Mutations in a nanobody modelled against an Ottowia DUF2190 family protein

A tyrosine on a strand, just ahead of a loop of small residues, marked the site on the target, a DUF2190 family protein (or possibly one domain of it) from an unclassified Ottowia. All structures and outcomes were computed by a predictive model, and none was measured.

Target sequence: MSALIPTVAHRGARNAATIELLDDGPGQAAIHLYESAGGALLAVRKLKKPCGILNAAGQIALQQADEDDLIAAGGDAAHGELVSASGVSVGEGSVTDGAGSGVFKLVSGTTLIAGGVLRLVEPALLG

Starting nanobody: QVQLVESGGGLVQAGGTLKLSCAASGSTSGIAREAWYRQAPGKQRELVASINTAGTTYYADSVKGRFTISKDNAENTLYLRMNSLKPEDTAVYYCKAETVWDGLPDDYWGQGTQVTVSS

Folding the sequences together gives this model.
Amino acid sequence: MSALIPTVAHRGARNAATIELLDDGPGQAAIHLYESAGGALLAVRKLKKPCGILNAAGQIALQQADEDDLIAAGGDAAHGELVSASGVSVGEGSVTDGAGSGVFKLVSGTTLIAGGVLRLVEPALLG
Amino acid sequence: QVQLVESGGGLVQAGGTLKLSCAASGSTSGIAREAWYRQAPGKQRELVASINTAGTTYYADSVKGRFTISKDNAENTLYLRMNSLKPEDTAVYYCKAETVWDGLPDDYWGQGTQVTVSS
């Protein structure tokens, strides 16, 4: 073995710091959805504050905001970015529908349609 | 709400260097990502490079290793340093800012600056 294997408690401590980082600022943390890593910004899904809660495994269960995020102009989302309450990029990952293996999984599939509602599949787990 | 003004374009010989600037003004605190695009005559506008608020960059394959995007946050100015220029880099170069306000994304574009690379 060449890598440290963290305990649940250690994973929880790292993920608690991530939640603190994401919530630091006057706004709300959010997920920014893009066509690709270099593609256009398509939509934003706001999170609550706190943006996440630790589960028993020490993972972050993201807390989606209660208000809907309407899609102004559609496109095919493939890349997501986790952005703090101060607008600072914290991390990135792939986007899929619920059947895929993406970091961010969308309820209604990855083809975003103007006037539609943007939601992640729950539980939306990080860490 | 965001105004973008490009400068630094011009005529340069192949192998040369140019540095483009894009000064941003207005409501700049909502900028989530900034980018350079280019459009050659008869072609679609294409992404050249982008940079996010953490400084993470992306480059099109055709410019990787030759171009460098950077941001001066104190001056609200985006840069593109272009080295080893080729005639195929000839295009109008546009600055883009992607903003997010209250969960609503929007795009702002500059008017463009011409880059011409002679062989």
């Amino acid at each position: 073995m060449s890598a440290l294997i963290p305990t649940v408690a250690h994973r929880g401590a790292r993920n608690a710091a991530t939640i603190e980082l994401l919530d630091d600022g006057p706004g709300q943390a959010a997920i920014h959805l893009y066509e690709s890593a270099g593609g256009a910004l398509l939509a934003v899904r706001k999170l609550k504050k706190p943006c996440g809660i630790l589960n028993a495994a020490g993972q972050i269960a993201l807390q989606q905001a209660d208000e809907d995020d309407l899609i102004a102009a559609g496109g095919d989302a493939a890349h997501g970015e986790l952005v703090s309450a101060s607008g600072v990029s914290v991390g990135e990952g792939s986007v899929t529908d619920g059947a895929g293996s993406g970091v961010f999984k969308l309820v209604s599939g990855t083809t975003l349609i103007a006037g539609g509602v943007l939601r992640l599949v729950e539980p939306a787990l990080l860490g | 709400q965001v105004q973008l003004v490009e400068s630094g374009g011009g005529l340069v010989q192949a192998g040369g260097t140019l540095k483009l600037s894009c000064a941003a003004s207005g409501s700049t605190s909502g900028i989530a990502r900034e980018a350079w695009y280019r459009q050659a005559p008869g072609k679609q506008r294409e992404l050249v490079a982008s940079i996010n608020t953490a400084g993470t960059t992306y480059y099109a394959d055709s410019v990787k290793g030759r171009f460098t995007i950077s941001k001066d946050n104190a001056e609200n100015t985006l840069y593109l340093r272009m080295n080893s220029l080729k005639p195929e880099d000839t295009a109008v170069y546009y600055c883009k800012a992607e903003t997010v306000w209250d969960g609503l994304p929007d795009d702002y574009w500059g008017q463009g600056t011409q880059v011409t690379v002679s062989s």

Numbering ran sequentially along each chain. Each round mutated the baseline, the best binder design so far.

On the matter of p.Thr53Ser/p.Gly103Phe/p.Asp107Glu, predicted binding improved. In CDR3, Gly103 had only grazed target Val44 and Lys46, whereas Phe103 packed on both and on Ala30, plausibly because its ring could cover their nonpolar carbons. Binder Leu104 also gained contact with target Leu70. In CDR2, Ser53 kept threonine's hydrogen bonds to the target backbone at Gly87 and Ser89, while position 107 remained without steady contact. The three mutations entered the baseline together, their separate shares unresolved.

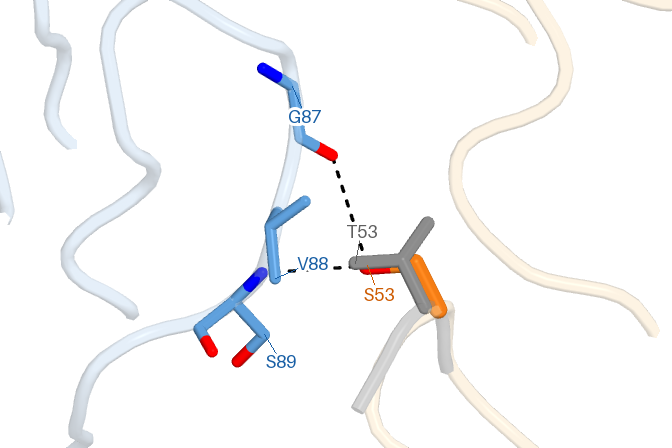
p.Thr53Ser beside target Gly87, Val88 and Ser89, with the old side chain gray, the new one orange and target residues blue. The close-ups each come from a single predicted structure, whose polar contacts are dashed; the description keeps to bonds found in a majority of the models.

The mutations p.Tyr58Trp/p.Lys96Asn/p.Phe103Met left the nanobody a far weaker predicted binder. Tyr58 in CDR2 had packed on target Ala37 and Gly38, but the bulkier tryptophan only brushed Ala37, and binder Arg33 lost its hydrogen bond to that residue's backbone. Asn96 gave up lysine's marginal contact with target Ala40. Met103 kept the ring's partners and added Gln28, so the contacts suggested trouble at the Ala37 loop, without proving it. The baseline stood.

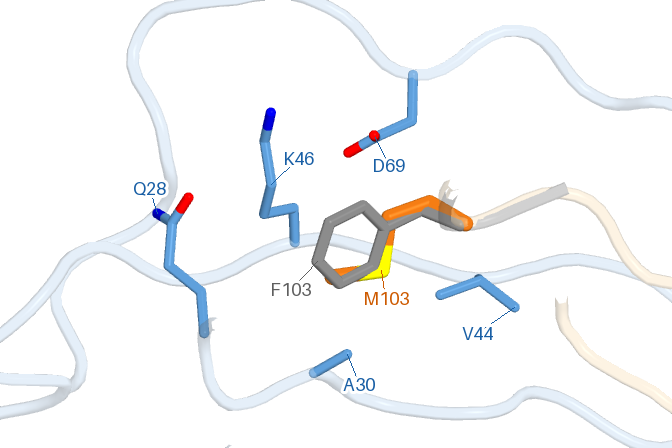
p.Phe103Met with target Gln28, Ala30, Val44, Lys46 and Asp69.

In this model, p.Arg33Tyr/p.Ser50Leu/p.Phe103Gln appeared to leave the nanobody far worse at binding, and it was discarded. No reliable complex emerged. In the baseline, Arg33 of CDR1 had packed on target Tyr34 and hydrogen-bonded to the backbone of Ala37 and Gly39, an arrangement tyrosine would be unlikely to reproduce. The variant also put bulk at position 50, near target Gly38, and replaced the ring at 103 with a polar group.

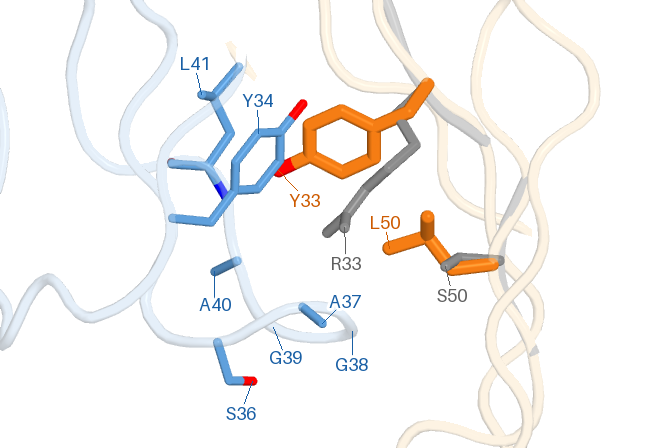
p.Arg33Tyr/p.Ser50Leu laid onto the earlier pose, near target Tyr34 and Ser36 to Leu41.

Where p.Ser50Asp was made, predicted affinity fell steeply, and serine was retained. This CDR2 serine had scarcely touched target Gly38, yet replacing it alone left the model unable to place the nanobody with confidence. A larger, charged group may have fitted poorly so close to the loop's backbone.

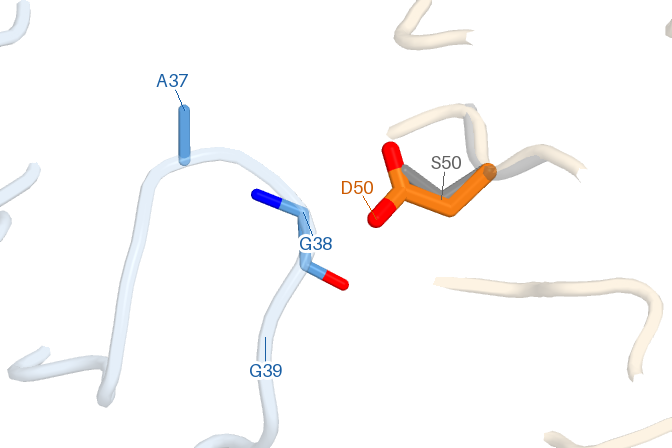
p.Ser50Asp laid onto the earlier pose, beside target Ala37, Gly38 and Gly39.

With p.Arg33Ser/p.Ser50Ile/p.Tyr58Phe, predicted binding suffered badly, and the baseline was kept. The pose was too uncertain to interpret. All three binder positions had faced the target's Ala37 to Gly39 loop. Serine lacked arginine's reach, isoleucine added branched bulk and phenylalanine removed a hydroxyl, and any of these could have contributed.

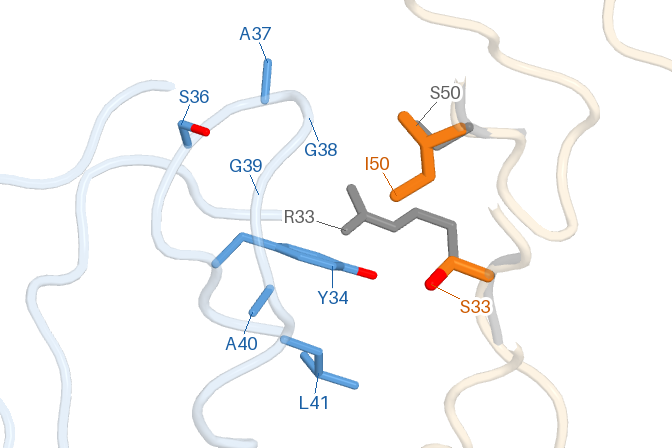
p.Arg33Ser/p.Ser50Ile laid onto the earlier pose, near target Tyr34 and Ser36 to Leu41.

The combination p.Ala54Pro/p.Tyr58Thr/p.Pro105Leu made the nanobody a much weaker predicted binder and was dropped. Binder Ala54 had rested on target Ser89, Tyr58 on Ala37 and Gly38, and Pro105 on Leu41 and Ala43. No dependable pose showed what replaced these contacts. Adding one proline and removing another might have reshaped both CDR2 and CDR3.

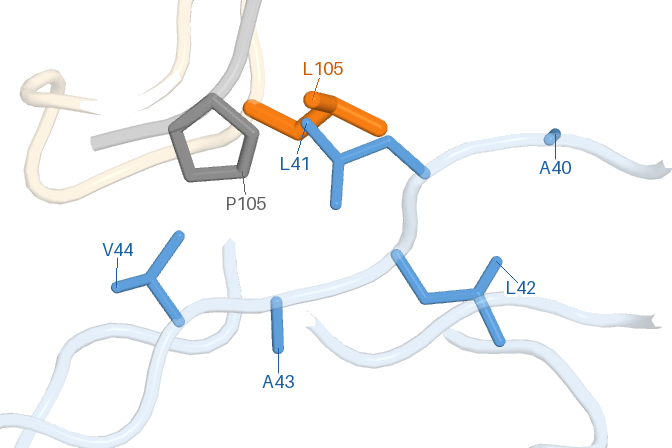
p.Pro105Leu laid onto the earlier pose, beside target Ala40 to Val44.

In this model, p.Leu104Thr appeared to make binding worse, so leucine stayed. Leu104 in CDR3 had packed against target Leu70, whereas the shorter, more polar threonine held no steady contact. The loss of that hydrophobic pairing was the likely cause.

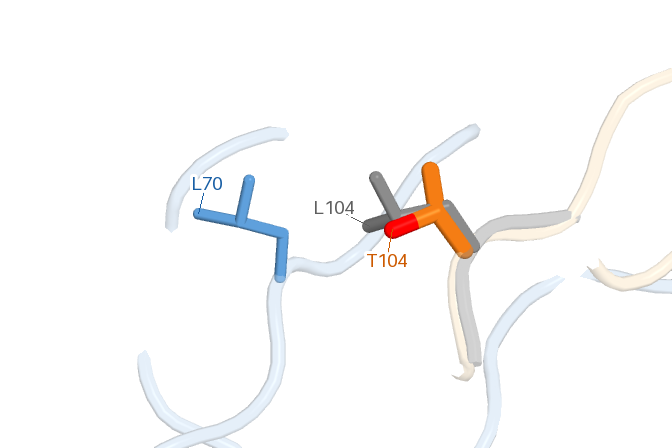
p.Leu104Thr beside target Leu70.

Where p.Ser53Leu/p.Glu98Leu/p.Val100His was introduced, predicted affinity dropped sharply, and the variant was set aside without a credible pose. Binder Ser53 had hydrogen-bonded to the target backbone at Gly87 and Ser89, and Glu98 to that of Leu41, bonds that leucine side chains could not make. Histidine also brought a larger, polar ring to where Val100 had packed on target His32 and Val44. The effects could not be separated.

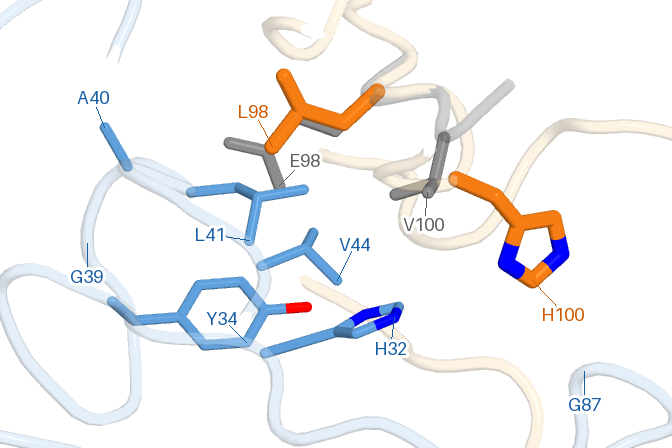
p.Glu98Leu/p.Val100His laid onto the earlier pose, near target His32, Tyr34, Leu41 and Val44.

As for p.Glu98Asp/p.Trp101Glu/p.Asp106Gly, predicted binding improved, and all three CDR3 mutations joined the baseline. The shorter Asp98 still packed on target Leu41 but lost glutamate's hydrogen bond to its backbone. Positions 101 and 106 had no steady target contact before or after. The contacts therefore did not explain the gain.

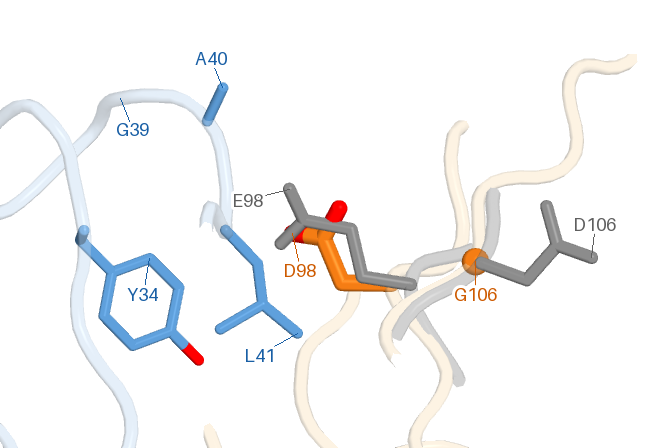
p.Glu98Asp/p.Asp106Gly with target Tyr34, Gly39, Ala40 and Leu41.

The mutations p.Ala32Leu/p.Ser50Thr/p.Ser53Gly left a far weaker predicted binder, which had no trustworthy pose and was not kept. Binder Ala32 had lain just within reach of target His32, and Ser50 of Ala37 and Gly38, so larger residues may have crowded either spot. Gly53 lacked the hydroxyl suited to bonding with the target backbone at Gly87 and Ser89.

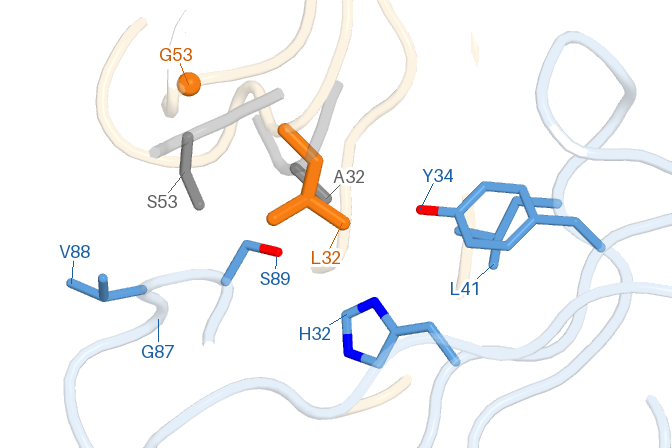
p.Ala32Leu/p.Ser53Gly near target His32, Tyr34, Leu41 and Gly87 to Ser89.

In this model, p.Arg33Gly/p.Ser50Arg/p.Asn52Ser appeared to leave the nanobody much worse at binding, and the baseline held. Its placement on the target was unresolved. Glycine removed the arginine side chain that had lain against target Tyr34 and the adjoining loop, and an arginine at position 50 evidently did not make up for the other changes. Ser52 also shortened a CDR2 residue that had hydrogen-bonded to target Glu81 and Ser89.

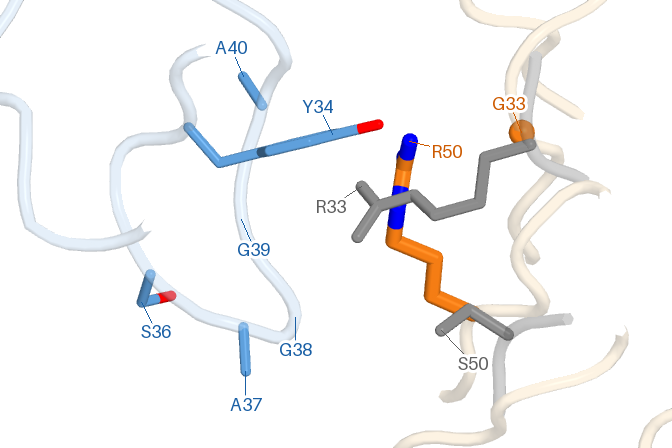
p.Arg33Gly/p.Ser50Arg near target Tyr34 and Ser36 to Ala40.

Where p.Arg33Ser/p.Ser53Leu/p.Phe103His was made, predicted affinity declined steeply, and nothing was carried forward. The model settled on no convincing complex. The mutations altered all three CDRs at once, affecting the binder's hold on target Tyr34 and its loop, its bonds to Gly87 and Ser89, and its packing on Gln28, Ala30, Val44 and Lys46.

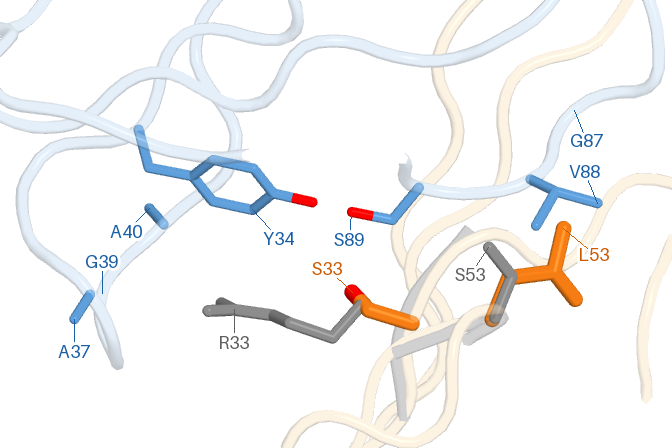
p.Arg33Ser/p.Ser53Leu laid onto the earlier pose, near target Tyr34, Ala37, Gly39 and Gly87 to Ser89.

On the matter of p.Arg33Asn, predicted binding suffered, and arginine was retained. Asn33 still packed on target Tyr34 but lost the contact with Gly38 and the backbone hydrogen bonds to Ala37 and Gly39. Binder Ser50 now packed on Gly38, while Asn52 lost its bond to target Ser89. Arginine's length and its hydrogen-bonding tip thus seemed to matter beyond simply covering the tyrosine.

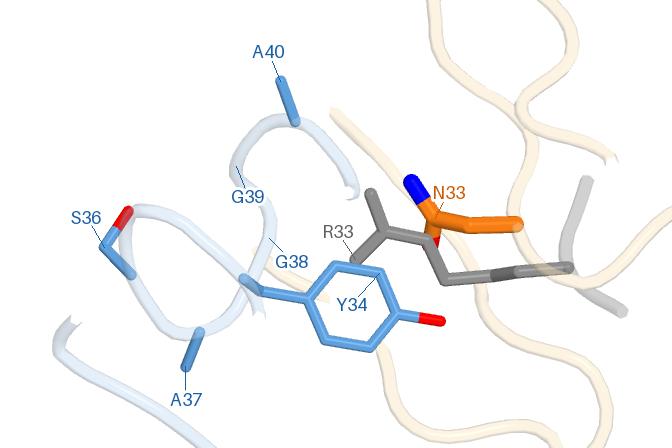
p.Arg33Asn beside target Tyr34 and Ser36 to Ala40.

The mutation p.Gly30Ile left the nanobody a stronger predicted binder and entered the baseline. Gly30 in CDR1 had made no steady contact, whereas isoleucine packed on target Gly87, whose lack of a side chain probably allowed a close approach. Elsewhere, binder Ser50 gained a hydrogen bond to the Gly38 backbone, Tyr58 gained one to Glu92, and Pro105 packed on Val44. Binder Asn52 lost its bond to Ser89, and Val100 its contact with His32. The benefit may therefore have come partly from a resettling of the interface.

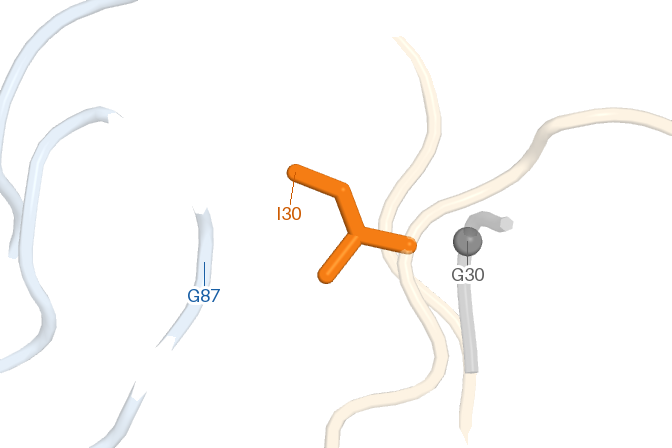
p.Gly30Ile beside target Gly87.

In this model, p.Phe103Gly appeared to leave the nanobody worse at binding, and phenylalanine stayed. The ring had packed on target Gln28, Ala30, Val44 and Lys46, but glycine merely skimmed Val44, and binder Ser50 lost its bond to Gly38. This single reversion showed that Phe103 itself contributed to the prediction, probably by covering those residues.

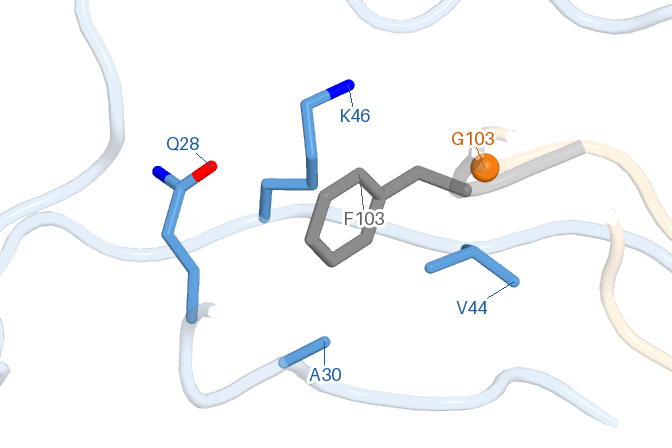
p.Phe103Gly with target Gln28, Ala30, Val44 and Lys46.

The best design overall carried p.Gly30Ile/p.Thr53Ser/p.Glu98Asp/p.Trp101Glu/p.Gly103Phe/p.Asp106Gly/p.Asp107Glu. It was predicted to bind far better than the starting nanobody, with a confidently modelled interface.

Final nanobody: QVQLVESGGGLVQAGGTLKLSCAASGSTSIIAREAWYRQAPGKQRELVASINSAGTTYYADSVKGRFTISKDNAENTLYLRMNSLKPEDTAVYYCKADTVEDFLPGEYWGQGTQVTVSS

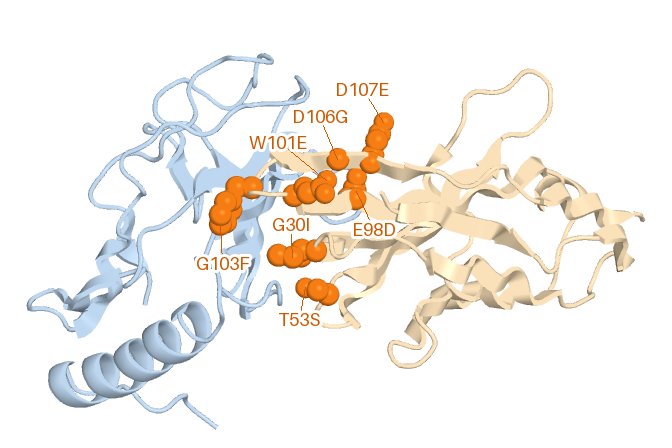
The final complex, with the target pale blue, the binder pale orange and side chains that differ from the start as orange spheres.

The predictions favored a binder that met the target's Ala37 to Gly39 loop with hydrogen bonds to its backbone. Arginine at 33 did so while packing on target Tyr34 and, in the final model, forming a salt bridge with Glu81. A small serine at 50 and tyrosine at 58 completed that grip. Hydrophobic side chains were favored nearby, with isoleucine at 30 on target Gly87, phenylalanine at 103 over Ala30, Val44 and Lys46, and leucine at 104 on Leu70. Binder Asn52, Ser53, Ala54, Asp98, Val100 and Pro105 also made contacts, but were changed only in combinations, so their individual requirements remained uncertain. The predictions argued against replacing Arg33, trimming the side chains at 103 or 104, and putting charge, or probably extra bulk, at position 50.